The target was a death domain-containing protein from the coral Pocillopora, and the sequence used may represent just one domain of it.

Target sequence: MAGFNPRNRMEAFKTGKPEDKELLSLAHEIVLIWRPLGVILGLTNATLDVIDQDSPKVLNKSYDMLIKWRESLGSEATYKNLAVGLDHEIIGRHDLVEKYCHESELNA

The binder was an 89-residue helical minibinder, with this starting sequence: SALQAAIDSLGPKGKKQILIVLKKLRARMAALSEKELDSFLEFFGLSPEEMQLFVVERMKHAIAAGENPTVEDMKKFVERLFKKWKEKQ

A model of the two together, with the target as the first chain:
Amino acid sequence: MAGFNPRNRMEAFKTGKPEDKELLSLAHEIVLIWRPLGVILGLTNATLDVIDQDSPKVLNKSYDMLIKWRESLGSEATYKNLAVGLDHEIIGRHDLVEKYCHESELNA
Amino acid sequence: SALQAAIDSLGPKGKKQILIVLKKLRARMAALSEKELDSFLEFFGLSPEEMQLFVVERMKHAIAAGENPTVEDMKKFVERLFKKWKEKQ
């Protein structure tokens, strides 16, 4: 595999976009910070206001925010870009980057 | 309360440190105009008590990650919250 870069192994992210079930699981872990995370992920306040108003339960708000993020970014809604948000200095959730965004077995 | 439980989970040294940091957070919020405070809280989607909980939980996560945050590290984190809000105004 001539194109594989050994340096990327230490930061190997899963390829592609997070699946619905992964986003639902993550939503449970970000309920306190769903709106700050949404801002960091690049959603507008208008979008976040609509989510806040339309979803009656905070878990649903968290999940709907993550789904909207993925929809808004299309092909760019990658695990790497999710990790940038989770690892942002304001959010500080590197543990969730390891849990949801890394190819953990590639590091072994 | 959720806030008090989180503070208590830090142990005695961490509890003393976080109370200093929360005093800074509260002072910074109190220095904002009413409109600015509403904007700041809406930006994060958190009540004033939830902002404090957010800061405590951030300290807990840093400790769990082995970062050994100092009071000064956590004060800088508080400043980054206000900086992020100002960047998006």

The site on the target combined helical residues (R35, P36, V39, I40, N45, D49 and D95) with loop residues (L32, I33 and the stretch from H88 to R93), giving a mixture of nonpolar and charged side chains. The starting binder faced it with helices 3, 4 and 5. All structures here were predicted, and every verdict on binding was computed from their interfaces rather than measured. Each mutant was made from the running best and compared with it.

## Mutant 1: R58→E

R58→E, in binder helix 4, was predicted to destabilize the complex severely. The arginine had rested against target G92, whereas the glutamate mutant could not be placed on the target with confidence. The substitution shortened the side chain and reversed its charge near a loop carrying target E89, so lost reach and charge repulsion were both plausible causes.

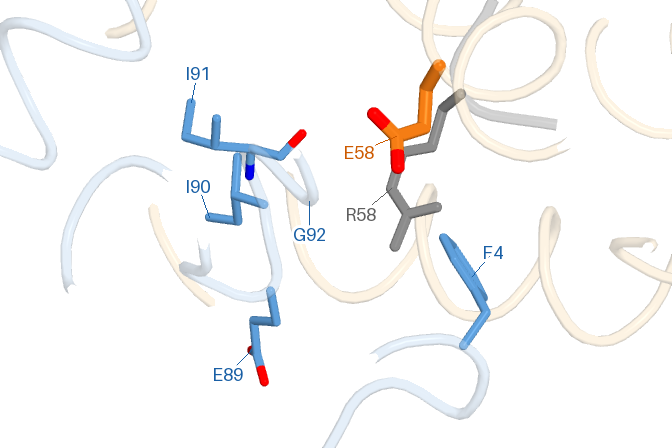
R58→E near target F4, E89, I90, I91 and G92, with the old side chain in gray, the new one in orange and target residues in blue. In every panel, a dashed line is a polar contact in that particular model; the text counts only contacts that most of the models share.

## Mutant 2: F44→E

With F44→E in helix 3, the binder was predicted to bind worse. The phenylalanine had only grazed target R35, P36 and I90, yet without it no reliable binding arrangement emerged. A carboxylate is costly to strip of water and probably sat poorly beside the nonpolar proline and isoleucine.

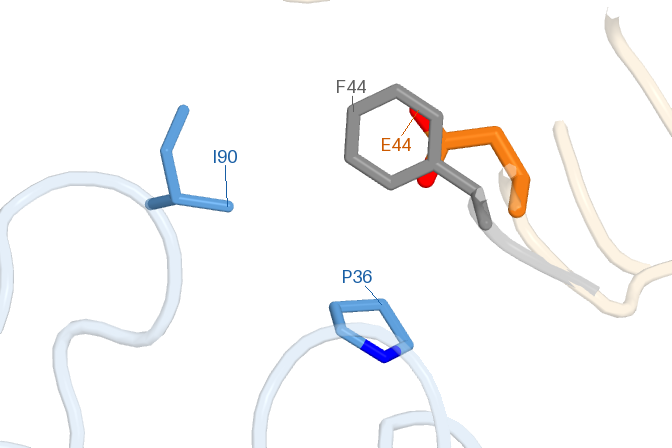
F44→E beside target P36 and I90.

## Mutant 3: F44→V

The F44→V mutant was predicted to bind far worse than the starting design. The ring's light contacts with target R35, P36 and I90 again gave way to an uncertain placement. Since nonpolar valine fared even worse than glutamate, hydrophobicity alone was evidently insufficient. The ring's size may have mattered, and valine's branching next to the backbone may also have weakened helix 3.

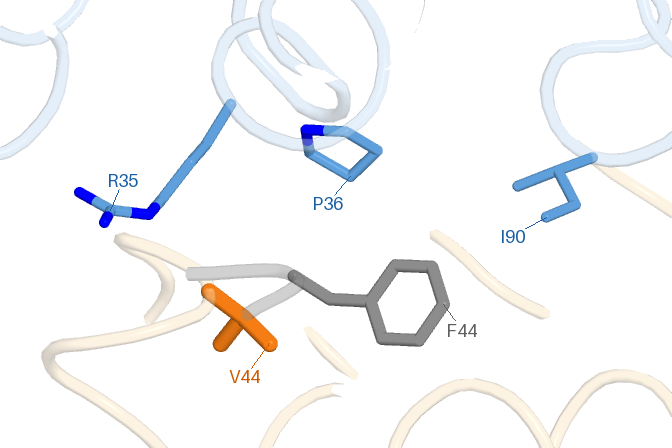
F44→V with target R35, P36 and I90.

## Mutant 4: R80→E

Reversing a charge in helix 5 through R80→E was predicted to destabilize the complex. The arginine had lain against target E89 and formed a salt bridge with it, while the mutant had no well-defined position on the target. The likely reason was that an attractive pair had been replaced by two mutually repelling acids.

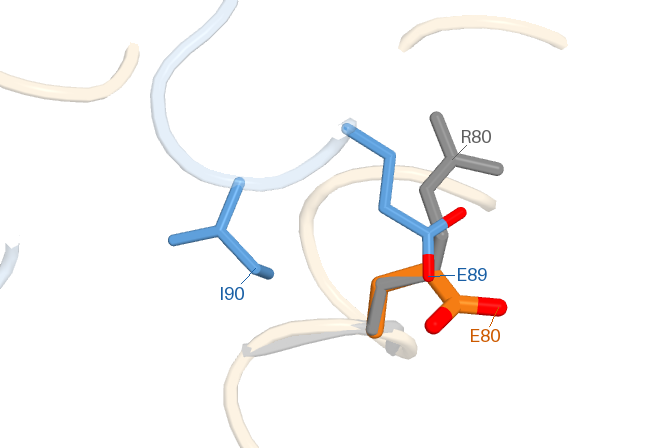
R80→E near target E89 and I90, with the mutant laid onto the earlier design's pose.

## Mutant 5: F54→I

F54→I, in helix 4, was predicted to make binding much worse. The phenylalanine had leaned on target I33 and I90, and with isoleucine the model settled on no dependable complex. Keeping the position nonpolar did not preserve the fit, perhaps because a β-branched side chain was the wrong shape for this part of the helix.

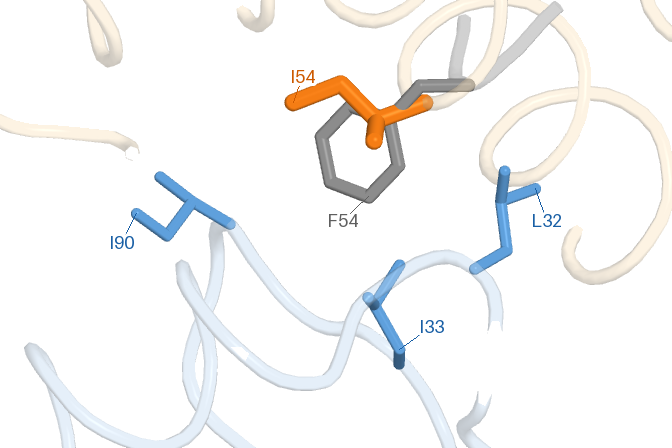
F54→I among target L32, I33 and I90.

## Mutant 6: R80→F

The binder carrying R80→F was predicted to bind worse, so the starting design remained the running best. Phenylalanine offered bulk but could not reproduce the salt bridge to target E89, and the binder's placement became doubtful. Together with the glutamate result, this suggested that the positive charge was the useful property of binder R80.

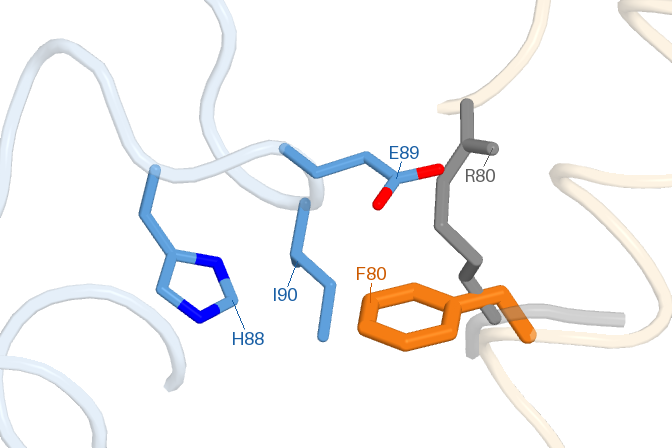
R80→F alongside target H88, E89 and I90.

## Mutant 7: E42→K

E42→K, in helix 3, was predicted to stabilize the complex. The glutamate had held its negative charge close to target D49. Lysine formed a salt bridge with that aspartate, and a backbone hydrogen bond to target R35 appeared as well. Turning a repulsion into an attraction most readily explained the gain, and the mutant became the running best.

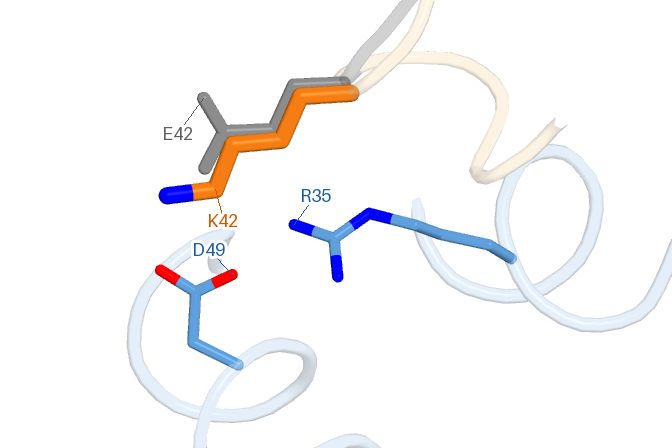
E42→K with target R35 and D49.

## Mutant 8: F54→N

Added to the K42 design, F54→N gave a mutant that was predicted to bind better. Where the ring had pressed on target I33 and I90, asparagine only brushed target L32 and I33. Elsewhere, binder R80 gained a hydrogen bond to the backbone of target E89, and binder K84 came into contact with target H88.

The local contacts did not explain the improvement, but a smaller residue may have let helix 5 settle against the target loop. Asparagine also lacks the β-branching of isoleucine, although the two were tried in different backgrounds. Both K42 and N54 were carried forward.

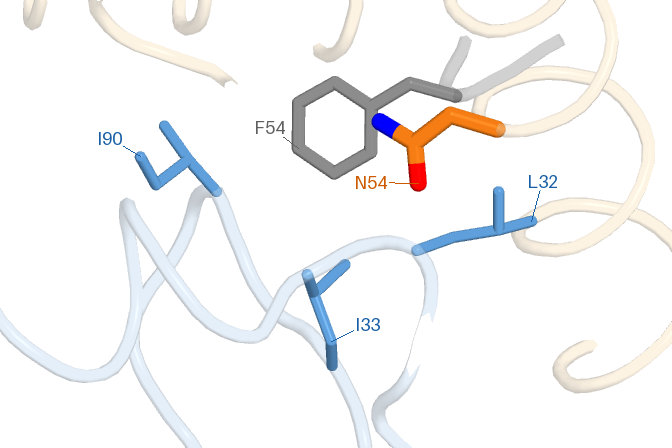
F54→N near target L32, I33 and I90.

## Mutant 9: K42→E

K42→E, which restored the original glutamate while keeping N54, was predicted to destabilize the complex greatly. The backbone hydrogen bond to target R35 survived, but the salt bridge with target D49 reverted to a close approach of negative charges, and the binder shifted on the target. This pointed to the side chain's charge, more than the backbone bond, as the source of lysine's advantage.

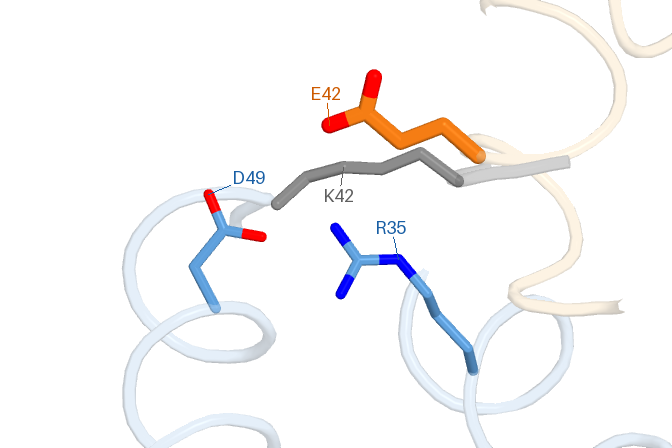
K42→E beside target R35 and D49.

## Mutant 10: F77→L

The F77→L mutant, altered in helix 5, was predicted to bind far worse. The phenylalanine had sat against target I90, and leucine left the complex without a trustworthy geometry. Although both residues are hydrophobic, leucine probably lacked the reach and broad face needed to cover that isoleucine.

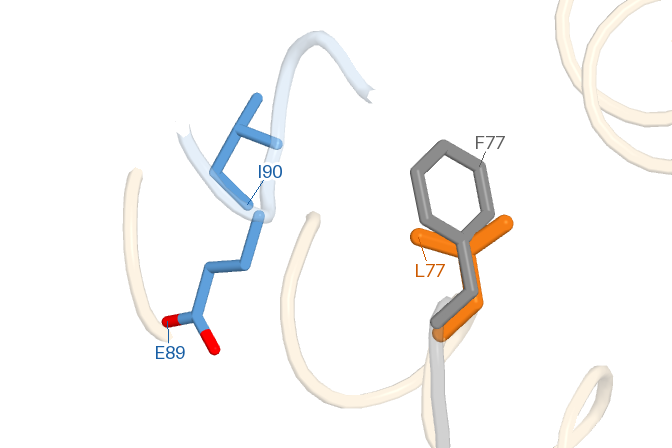
F77→L next to target E89 and I90.

## Mutant 11: L53→R

In helix 4, L53→R was predicted to destabilize the complex sharply. The leucine had made a nonpolar contact with target L32, whereas the arginine mutant could not be positioned reliably. A long, charged side chain was presumably a poor partner for the target's leucine, which offered nothing to replace the water around that charge.

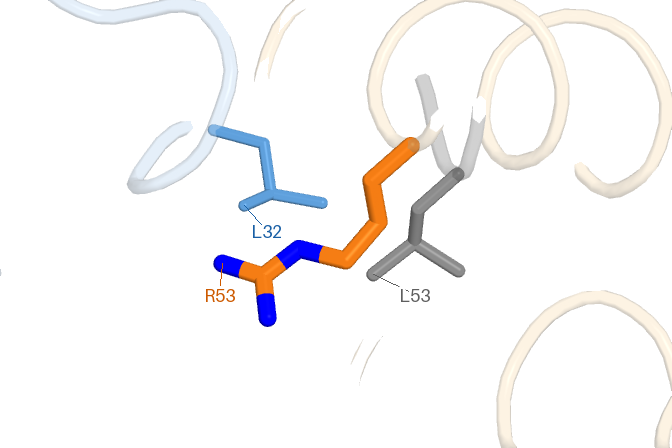
L53→R with target L32.

## Mutant 12: L53→V

With L53→V, the binder was predicted to bind worse. The shorter valine scarcely reached target L32, and binder E57 lost its own contact with that residue too. The penalty was milder than for arginine, consistent with a position that needed both nonpolar character and enough length to span the gap.

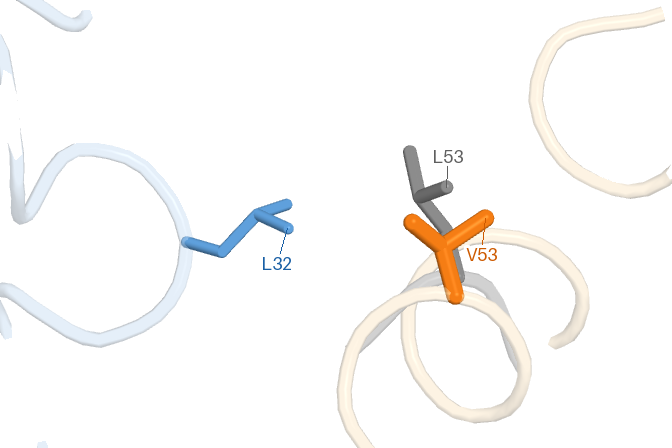
L53→V opposite target L32.

## Mutant 13: K76→N

K76→N, in helix 5, was predicted to leave binding essentially unchanged. Neither lysine nor asparagine made a persistent contact with the target, which probably explained why removing this charge mattered so little, even next door to binder F77. The running best kept K76.

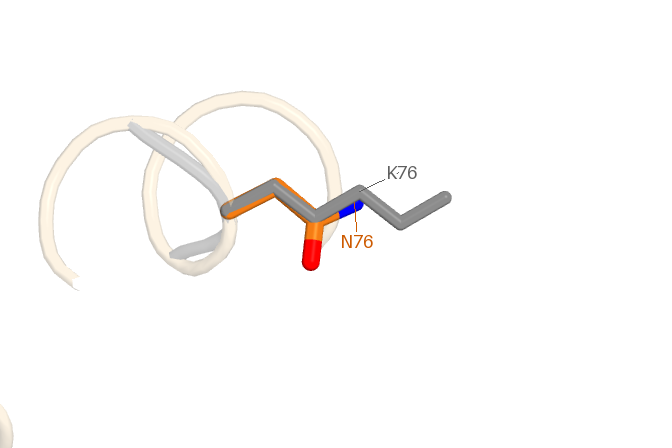
K76→N, with no target residue close enough to be drawn.

## Mutant 14: L81→F

L81→F, further along helix 5, was predicted to make the binder bind much worse. Leucine had nestled against target I90, but the phenylalanine mutant yielded no convincing bound arrangement. Binder F77 and K84 already touched the same isoleucine, so a larger, rigid side chain may have overcrowded the space around it.

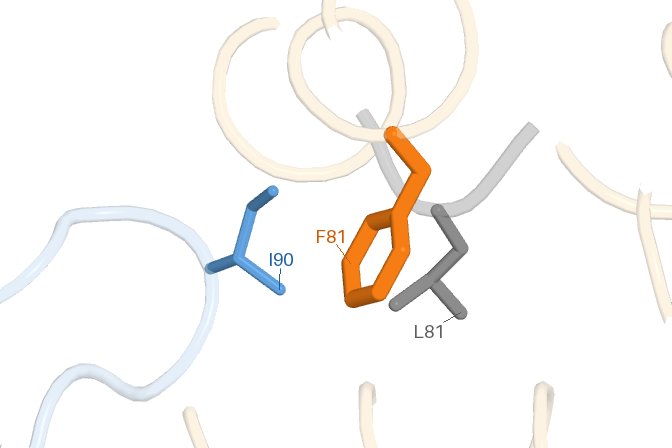
L81→F beside target I90.

## Mutant 15: K84→F

K84→F, also in helix 5, was predicted to stabilize the complex strongly. The lysine had contacted target H88 and I90, and phenylalanine kept both while extending to target I40. Binder F43 also gained a backbone hydrogen bond to target R35. In exchange, binder R80 lost its hydrogen bond to the backbone of target E89, and binder L81 lost contact with target I90.

An aromatic ring probably suited this largely nonpolar patch because it could bridge the target's helix and loop without burying a charge. The mutant, carrying K42, N54 and F84, became the running best.

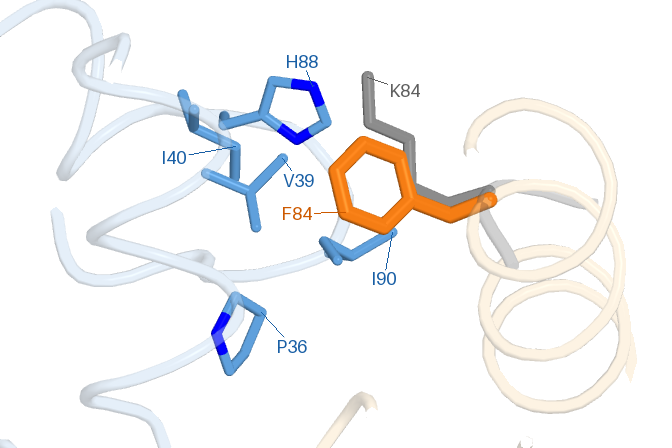
K84→F among target P36, V39, I40, H88 and I90.

## Mutant 16: N54→M

The N54→M mutant was predicted to bind about as well as the running best. Methionine made firmer contact with target L32 than asparagine had. Binder R58 gained hydrogen bonds to the backbone of target E89 and I90, and binder L81 touched target I90 again, while binder E57 lost its contact with target L32.

The added contacts brought no clear benefit, and N54 was retained. The tolerance of flexible methionine did suggest that isoleucine's earlier difficulty lay in its shape more than its hydrophobicity, though the backgrounds differed.

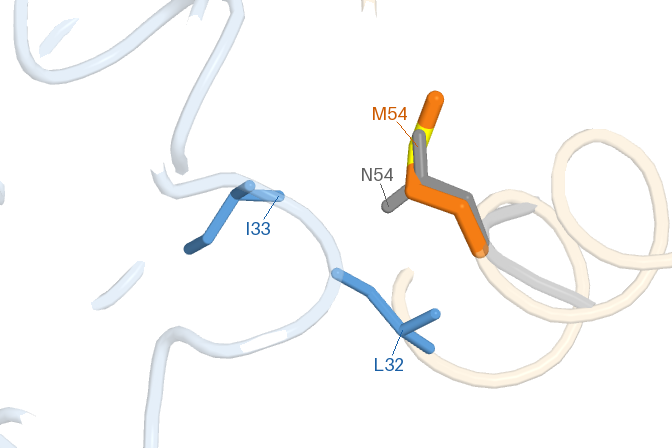
N54→M near target L32 and I33.

## Mutant 17: R80→K

R80→K was predicted to leave the stability of the complex about the same. Like arginine, lysine lay against target E89 and formed a salt bridge with it. Set beside the losses with glutamate and phenylalanine, this supported the inference that either basic residue could serve here. R80 stayed in the running best.

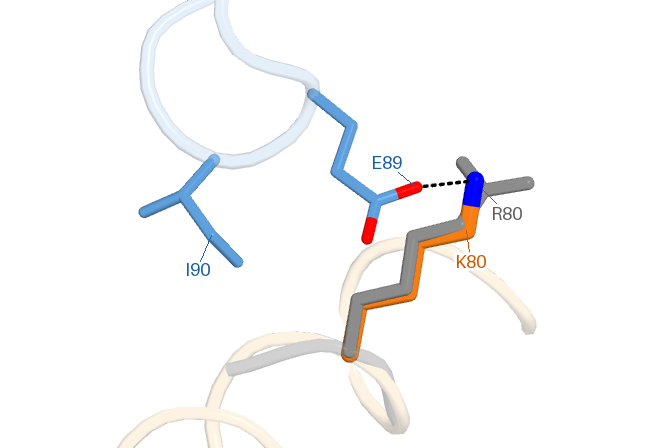
R80→K with target E89 and I90.

## Mutant 18: L46→W

L46→W, in the loop between binder helices 3 and 4, was predicted to destabilize the complex severely. Leucine had contacted target L32 alone. Tryptophan spread over target L32, I33 and P36 and made a hydrogen bond to the backbone of L32, while binder L81 regained contact with target I90. These contacts did not account for the loss, although fitting in the bulky indole may have strained the loop. L46 was kept.

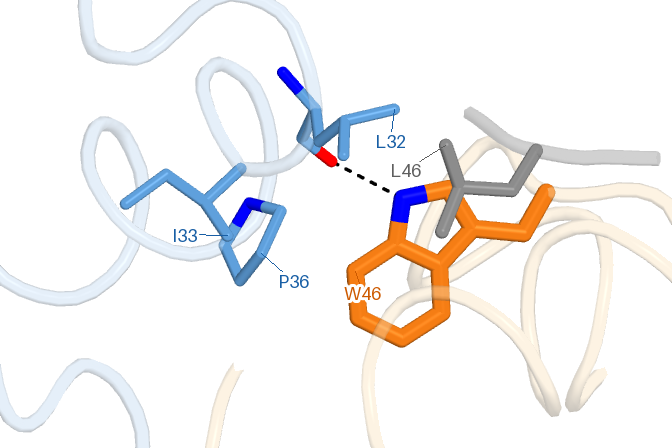
L46→W alongside target L32, I33 and P36.

## The overall best design

The best design was mutant 15, which differed from the start by E42→K/F54→N/K84→F. It was predicted to bind far better than the starting design, and its interface was modelled with confidence.

Final sequence: SALQAAIDSLGPKGKKQILIVLKKLRARMAALSEKELDSFLKFFGLSPEEMQLNVVERMKHAIAAGENPTVEDMKKFVERLFKFWKEKQ

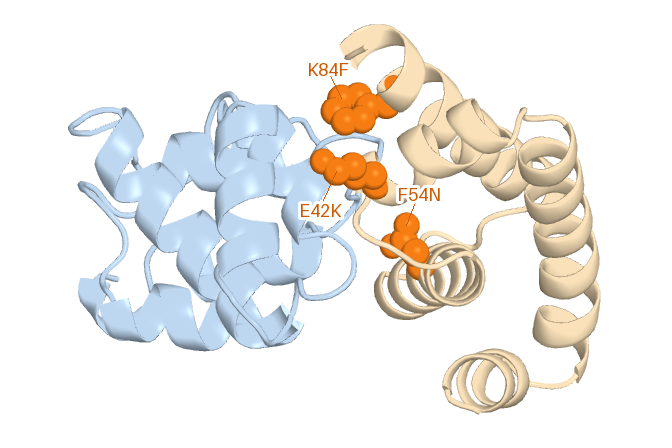
The whole final complex, with the target in pale blue, the binder in pale orange and the side chains from E42→K/F54→N/K84→F as orange spheres.

## What the target wanted from a binder

The predictions favored aromatic cover for target I90, supplied by binder F77 and F84, with the latter also reaching target I40 and H88. They also favored positive charges facing the target's acids: lysine at binder position 42 for target D49, and arginine or lysine at position 80 for target E89. Arginine was much preferred to glutamate at binder position 58, although it had no steady contact in the final complex.

Around this core, the preferred residues were leucines at binder positions 46 and 53 against target L32, and phenylalanine at position 44 against target P36. Position 54 needed little direct contact, and asparagine and methionine served about equally. Binder F43 and K88 met target V39, binder E57 met target L32, and binder H61 hydrogen-bonded to target R93, but none of these was varied, so their preferences remained unknown.

The predictions disfavored acids at binder positions 42, 44, 58 and 80, phenylalanine at 80 and arginine at 53. They also penalized the β-branched residues tried at 44, 53 and 54, the smaller leucine at 77, and large rings at 46 and 81. Across the series, matching charge and side-chain shape to each patch of the target was a better guide to predicted binding than simply adding contacts.